# Side-chain replacements in a minibinder directed at FabZ

The target is the 3-hydroxyacyl-[acyl-carrier-protein] dehydratase FabZ of Nitrobacter winogradskyi.

Target sequence: MESPVRFEHVDIATILKTLPHRYPFLLIDRVLNIRADHSGIGVKNVTFNEPAFQGHFPERPVYPGVLMIEGMAQTAGVIGIMSVEGTEKPRAVYFLTIDKCKFRKPVMPGDIVEYHMRSIGRRKTMWWFHGDAKVNGTIVAEADVGAMLTD

Starting binder sequence: GTIEFTVGGYDVTVRYDFDADDPLSVRVRDRDTDDAVERSFSEGDGTLAVVVGFPNDPDVRFLVGALENPDDDSVTVDVLFVRGNVLLLVSFTV

Predicted structure:
């Protein structure tokens, strides 16, 4: 039986208190259904007026896959930090590893990308997640990401 | 193929060959300290990504992805340079 959902909706105001990233480097809009130390869903609304589309690519805008991977890492950071109880929350997340990365389908302006992150391991301050990026329920990218939570 | 460039005080070398056993490798050298890190990644579906970081500077990492475009013979290499909460994307189509 899975842990109960602790946070149904972590909005941008809370994310700004949780992560140090700011425009244009904060790559998620909200996080849904956080189960502590287990899972959560990051959400990114991809729009044409983002800095990434200045050169990627004229007449063929495609959201760069590496930005989705960074969005997965930021989602994992929110899940990890929000899972910590008390006053000694980590203040930083360092994205250290990526494995099993696949980019299956292009993501374009107008798409809503969901980063379905599930914990696959934790060791002290090191966390590993499997992430599936989905658009309309279809997996468009996936990766295993390893991160360190620290001060 | 090989792509070389400098960003943020780092020399970056990306080698890609989708027909090789080691189809993507990335070497990053810190120009100030001369420390270098190299990571290789093997993936069988034509989409490859690797992350390179320095153990003594967890604030810095490079996310590199290579994609062979299915509609033509071109390859897109995206390099995301990360320093703390600041990101820079550099894209090459070859």
């Amino acid at each position: 039986m899975e842990s109960p959902v602790r946070f149904e909706h972590v909005d941008i105001a809370t994310i700004l208190k949780t992560l140090p990233h700011r425009y244009p480097f904060l790559l998620i809009d909200r996080v849904l259904n956080i189960r502590a130390d287990h899972s959560g869903i990051g959400v990114k609304n991809v729009t044409f007026n983002e800095p990434a589309f200045q050169g990627h690519f004229p007449e063929r805008p495609v959201y760069p896959g590496v930005l989705m991977i960074e969005g997965m890492a930021q989602t994992a950071g929110v899940i990890g930090i929000m899972s910590v109880e008390g006053t000694e929350k980590p203040r930083a997340v360092y994205f250290l590893t990526i494995d099993k990365c696949k980019f299956r389908k292009p993501v374009m302006p107008g798409d809503i990308v969901e980063y379905h992150m599930r914990s696959i391991g934790r060791r002290k301050t090191m966390w590993w997640f499997h992430g599936d990026a989905k658009v309309n329920g279809t997996i468009v990218a996936e990766a295993d990401v390893g991160a360190m939570l620290t001060d | 193929g090989t792509i070389e460039f400098t960003v943020g005080g780092y020399d970056v070398t990306v080698r890609y060959d989708f027909d090789a056993d080691d189809p993507l490798s990335v070497r990053v050298r810190d120009r100030d300290t001369d420390d270098a890190v190299e990571r290789s990644f093997s993936e069988g579906d034509g989409t490859l990504a690797v992350v390179v970081g320095f153990p003594n500077d967890p604030d810095v990492r490079f996310l590199v992805g290579a994609l062979e475009n299915p509609d033509d013979d071109s390859v897109t290499v995206d390099v995301l340079f990360v320093r703390g909460n600041v990101l820079l994307l550099v894209s090459f189509t070859v």

All structures and binding changes described here are computed predictions rather than measurements.

## Step 1. L80V+V82I

Judged against the starting design, the L80V+V82I variant's predicted hold on the target is neither firmer nor looser. Shortening the binder's strand residue Leu80 preserves contact with the target's helical Val66 and Leu67 but gives up Glu70. Ile82 reaches the target's Phe25, whereas Val82 only grazed Glu70. These changes may offset one another, and the starting design is retained.

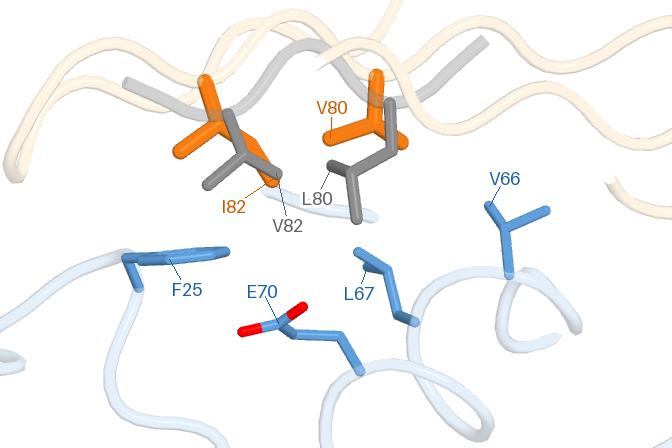
L80V+V82I beside target Phe25, Val66, Leu67 and Glu70, with old side chains in gray, new ones in orange and target residues in blue. Here and below, any dashes link polar atoms that lie close in one sampled model; the description keeps to bonds found in a majority of the models.

## Step 2. F41L+D78W

Here F41L+D78W is examined, and predicted binding is greatly diminished, with no reliable complex emerging. The binder's loop residue Phe41 had little contact with the target, but its strand residue Asp78 hydrogen-bonded to target His56 and lay against Val66. A bulky indole probably cannot fill this polar role, although the replacements are not tested separately.

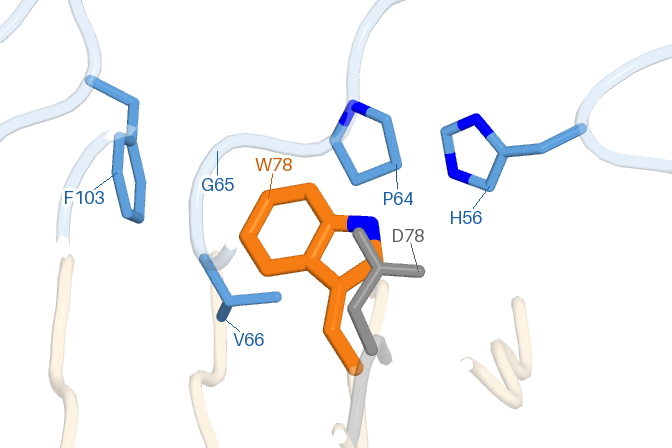
D78W near target His56, Pro64, Gly65 and Val66.

## Step 3. D59W+L80W

As far as predicted binding goes, D59W+L80W is strongly detrimental. Originally the binder's loop residue Asp59 rested on target Tyr94, and Leu80 on the target's helix. Either tryptophan might crowd the interface, but the variant's placement is too uncertain to tell.

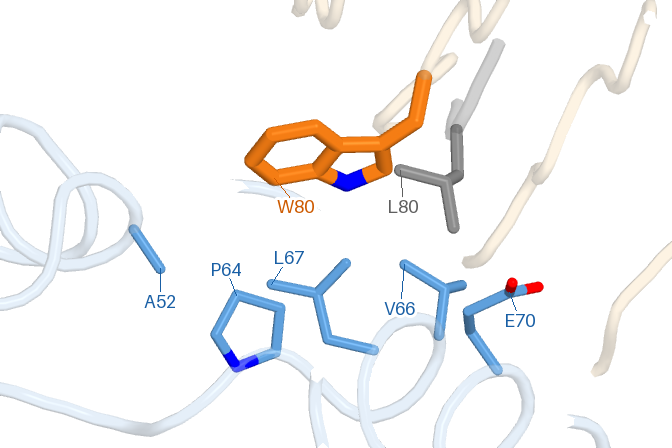
L80W near target Pro64, Val66, Leu67 and Glu70.

## Step 4. T47R+G65A

The T47R+G65A variant is predicted to bind the target better and becomes the best design so far. Arg47, in a binder loop, loses most of the contact that threonine made with target Phe103. On the binder's sixth strand, Gly65 only brushed target Val66, but Ala65 now meets Phe103, as does the binder's Leu67. The added methyl group plausibly fills a gap beside the aromatic ring, though its contribution is not isolated.

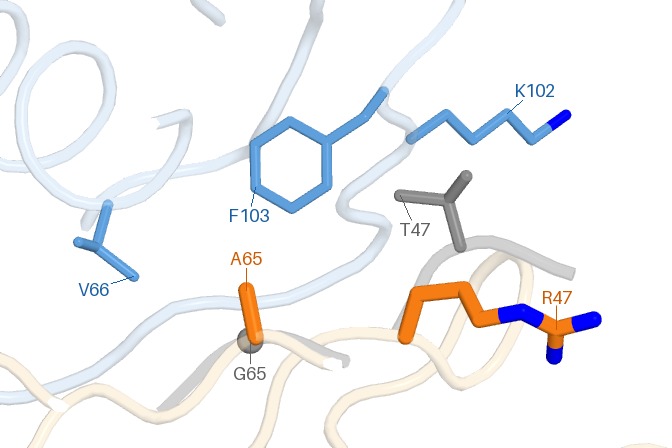
T47R+G65A beside target Val66, Lys102 and Phe103.

## Step 5. D45Q+T76Y+L80W

D45Q+T76Y+L80W heavily disfavors predicted binding, leaving no dependable arrangement of the chains. Beforehand, the binder's loop residue Asp45 made a backbone hydrogen bond with target Cys101, and its strand residue Thr76 touched target Phe57. This second setback involving Trp80 suggests limited room against the target's helix, but other replacements accompany it both times.

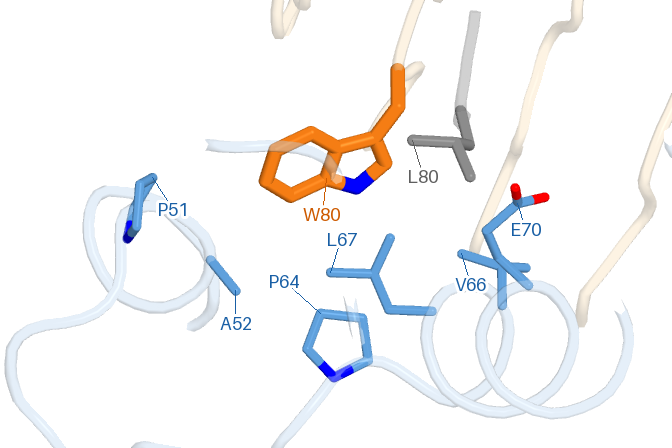
L80W with target Ala52, Val66, Leu67 and Glu70.

## Step 6. V52I+A65R

The V52I+A65R variant is expected to associate far less readily than the best design so far, and no credible bound structure is obtained. The binder's strand residue Val52 scarcely reached target Leu96, and isoleucine is a conservative substitute. Suspicion therefore falls on Arg65, which puts a long, charged chain where a methyl group met target Phe103.

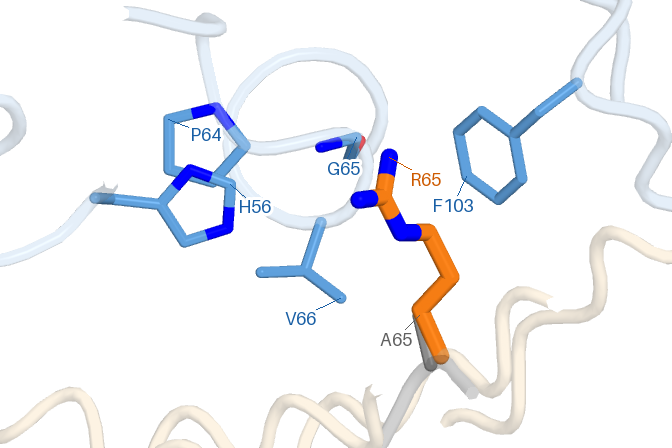
A65R near target His56, Val66 and Phe103.

## Step 7. S42V+L63M

Compared with the best design so far, the S42V+L63M variant's modelled hold is looser. In a binder loop, Val42 loses serine's faint contact with target Cys101. On the sixth strand, Met63 keeps leucine's contacts with target Val66 and Ile69 but exchanges Phe95 and Ile98 for Glu70. Reduced hydrophobic packing may contribute, though the two replacements cannot be disentangled.

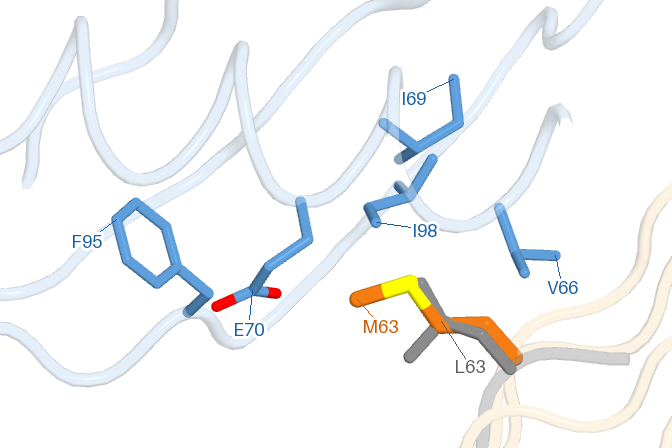
L63M among target Val66, Ile69, Glu70, Phe95 and Ile98.

## Step 8. G44D+L87V+S91R

The next variant is G44D+L87V+S91R, and computed binding is sharply diminished, with no trustworthy placement on the target. The binder's Gly44 lightly touched the target loop from Lys100 to Lys102. On the binder's last strand, Leu87 lay against target Phe25 and Glu70, while Ser91 skimmed His56. Valine may be too short, or the new charges poorly accommodated.

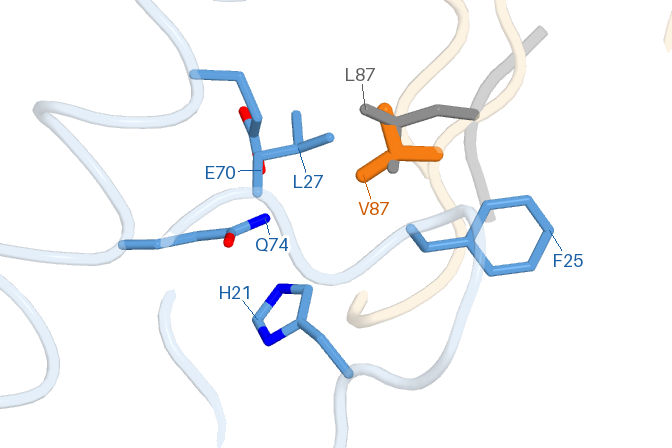
L87V near target His21, Phe25 and Glu70.

## Step 9. V51L+G53L+D78E

For predicted binding, V51L+G53L+D78E is beneficial, and the variant becomes the best design so far. In the preceding best, neither Val51 nor Gly53 of the binder made consistent contact. Leu51 now lies along the target strand from Phe95 to Ile98, and Leu53, in the adjoining loop, meets target Leu96.

Glu78 retains the hydrogen bond to target His56, adds hydrogen bonds to the backbone of Gly65 and Val66, and nestles against Pro64 and Val66. Its extra methylene apparently brings the carboxylate to the start of the target's helix, where free amide groups suit a negative charge. The binder also shifts, forming a backbone hydrogen bond between its Leu48 and target Cys101 while releasing Tyr94 and Pro20. No single replacement can be credited.

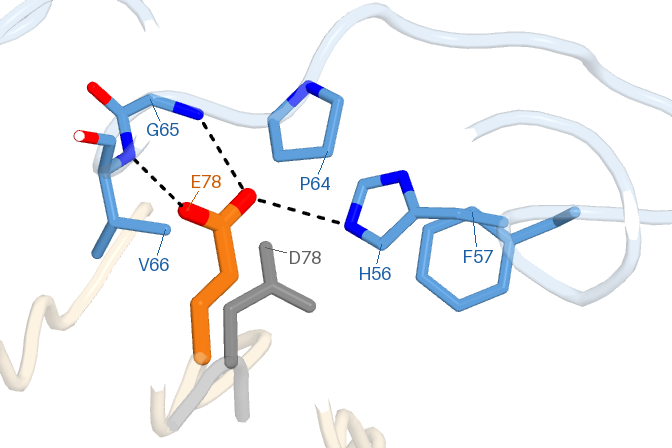
D78E beside target His56, Pro64, Gly65 and Val66.

## Step 10. D45F+R47L+N85D

The D45F+R47L+N85D variant is predicted to bind much worse. In the binder's loop, Phe45 gains contact with target Lys102 and Leu47 remains marginal, but the neighboring Leu48 loses its backbone bond to Cys101. In another loop, Asn85 hydrogen-bonded to the backbone of target Arg22, whereas Asp85 merely grazes Phe25. Aspartate lacks asparagine's side-chain donor, which may explain that loss. The new aromatic contact seems poor compensation for these bonds.

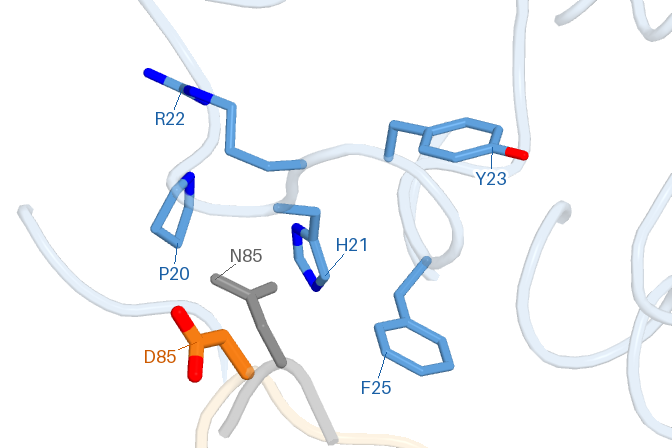
N85D near target Arg22, Tyr23 and Phe25.

## Step 11. R47S+L48S

Within the binder's contact loop, R47S+L48S favors predicted binding and is carried forward. Arg47 hardly touched target Cys101, but Ser47 hydrogen-bonds to its backbone and rests against Lys100. Ser48 preserves leucine's backbone bond to Cys101 and its contact with Phe103. Elsewhere, the binder's Asn85 gains a hydrogen bond to the backbone of target Tyr23. A small hydroxyl-bearing residue at 47 may suit this lysine-flanked segment better than another positive charge.

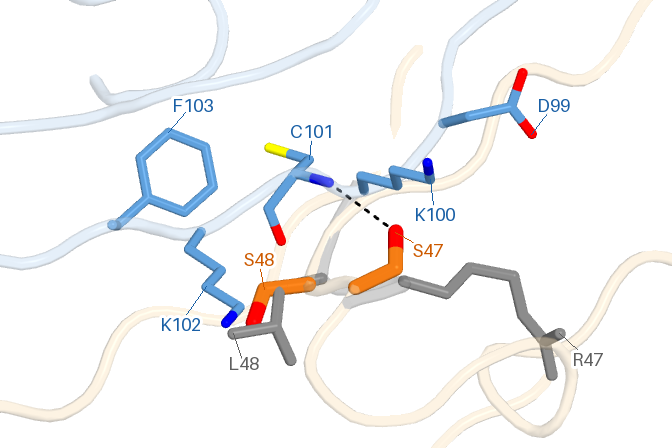
R47S+L48S alongside target Lys100, Cys101, Lys102 and Phe103.

## Step 12. L63R+E78I+L80I

The L63R+E78I+L80I variant is expected to associate far less readily than the best design so far, and its position cannot be established. All three binder sites faced the target's helix. Ile78 cannot reproduce glutamate's side-chain hydrogen bonds, Arg63 brings charge toward target Val66 and Ile69, and Ile80 alters the branching of a packed leucine. Any of these could contribute.

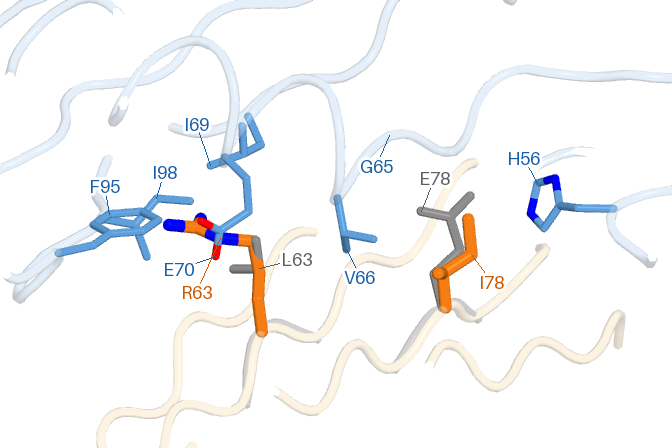
L63R+E78I laid onto the earlier design's pose, near target His56, Gly65, Val66 and Ile69.

## Step 13. L63F+A65L

Set against the best design so far, the L63F+A65L variant's predicted hold is much looser. Both binder residues gain contacts: Phe63 adds target Ile98, and Leu65 adds target Gly65 and Val66. However, the binder's Ser47 leaves Lys100, and Ser48 loses both Phe103 and its backbone bond to Cys101. The added bulk probably props this loop away from the target.

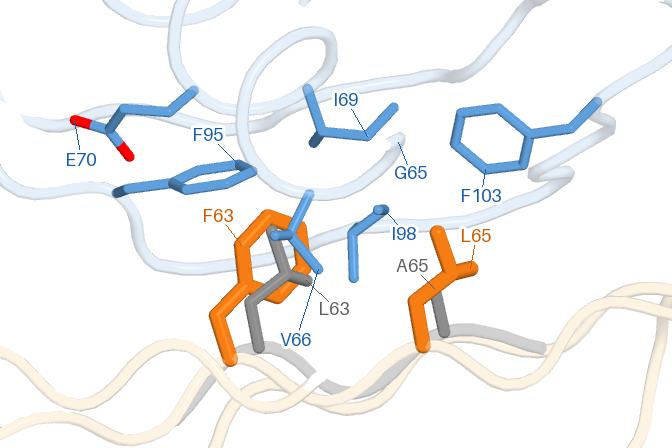
L63F+A65L among target Gly65, Val66, Ile69, Ile98 and Phe103.

## Step 14. N69G+L80V

With N69G+L80V, modelled binding is diminished. The binder's strand residue Asn69 only brushed target Arg60, and glycine makes no lasting contact. Val80 keeps target Val66 but loses Leu67 and Glu70, while the binder's Ala49 and Leu51 pick up Ile98. Valine was tolerated alongside Ile82 in step 1, so its cost may depend on context, or glycine may loosen the strand.

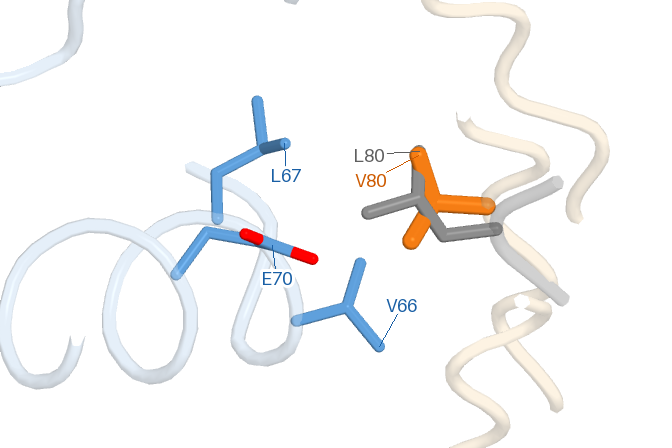
L80V beside target Val66, Leu67 and Glu70.

## Step 15. S48M+L63N+L87Y

In terms of predicted binding, S48M+L63N+L87Y is neutral and is not retained. The binder's Met48 keeps serine's contacts, consistent with a role played mainly by the backbone. Asn63 holds target Val66 but loses Ile69, whereas Tyr87 extends beyond target Phe25 to Pro24 and Leu67. The broader aromatic contact may balance the loss at 63.

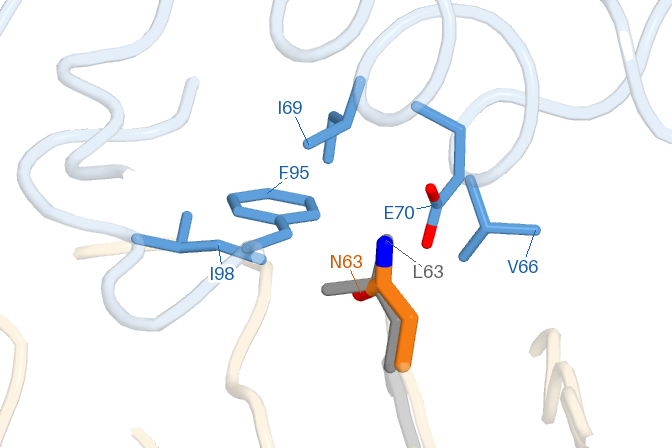
L63N near target Val66, Ile69 and Glu70.

## What the predictions favor

The best design overall comes from step 11. It carries T47S+L48S+V51L+G53L+G65A+D78E relative to the start and is predicted to bind far better, with a confidently modelled interface.

Final binder sequence: GTIEFTVGGYDVTVRYDFDADDPLSVRVRDRDTDDAVERSFSEGDGSSAVLVLFPNDPDVRFLVAALENPDDDSVTVEVLFVRGNVLLLVSFTV

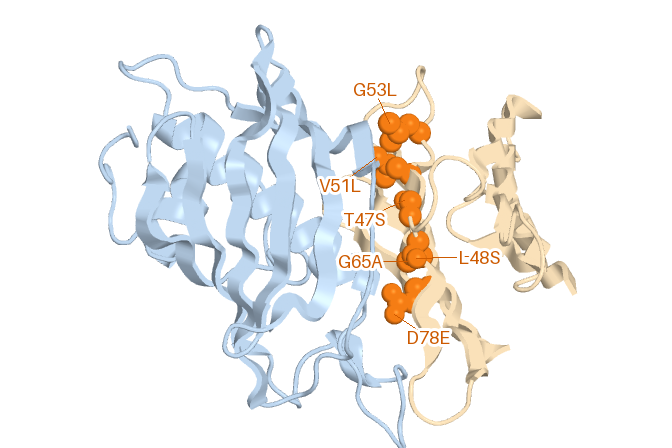
The whole final complex, with the target in pale blue, the binder in pale orange and side chains that differ from the start as orange spheres.

The predictions favor hydrophobic packing framed by hydrogen bonds to the target's backbone, although every position was varied together with others. The favored polar residues on the binder are glutamate at 78 for target His56, Gly65 and Val66, serine at 47 for Cys101, and asparagine at 85 for Arg22 and Tyr23. Position 48 accepts different side chains while its backbone pairs with Cys101.

For packing, the predictions favor leucines at binder positions 51 and 53 against the target strand around Leu96, leucines at 63 and 80 against the helix bearing Val66, and a small alanine at 65 against Phe103. Leucine or tyrosine at 87 covers target Phe25, and position 63 tolerates asparagine in at least one combination.

The changes to avoid, on this computed evidence, are large side chains at binder position 65, tryptophan at 80, hydrophobic residues at 78 and aspartate at 85. Extra packing appears to be a poor trade whenever it costs the backbone bond to target Cys101.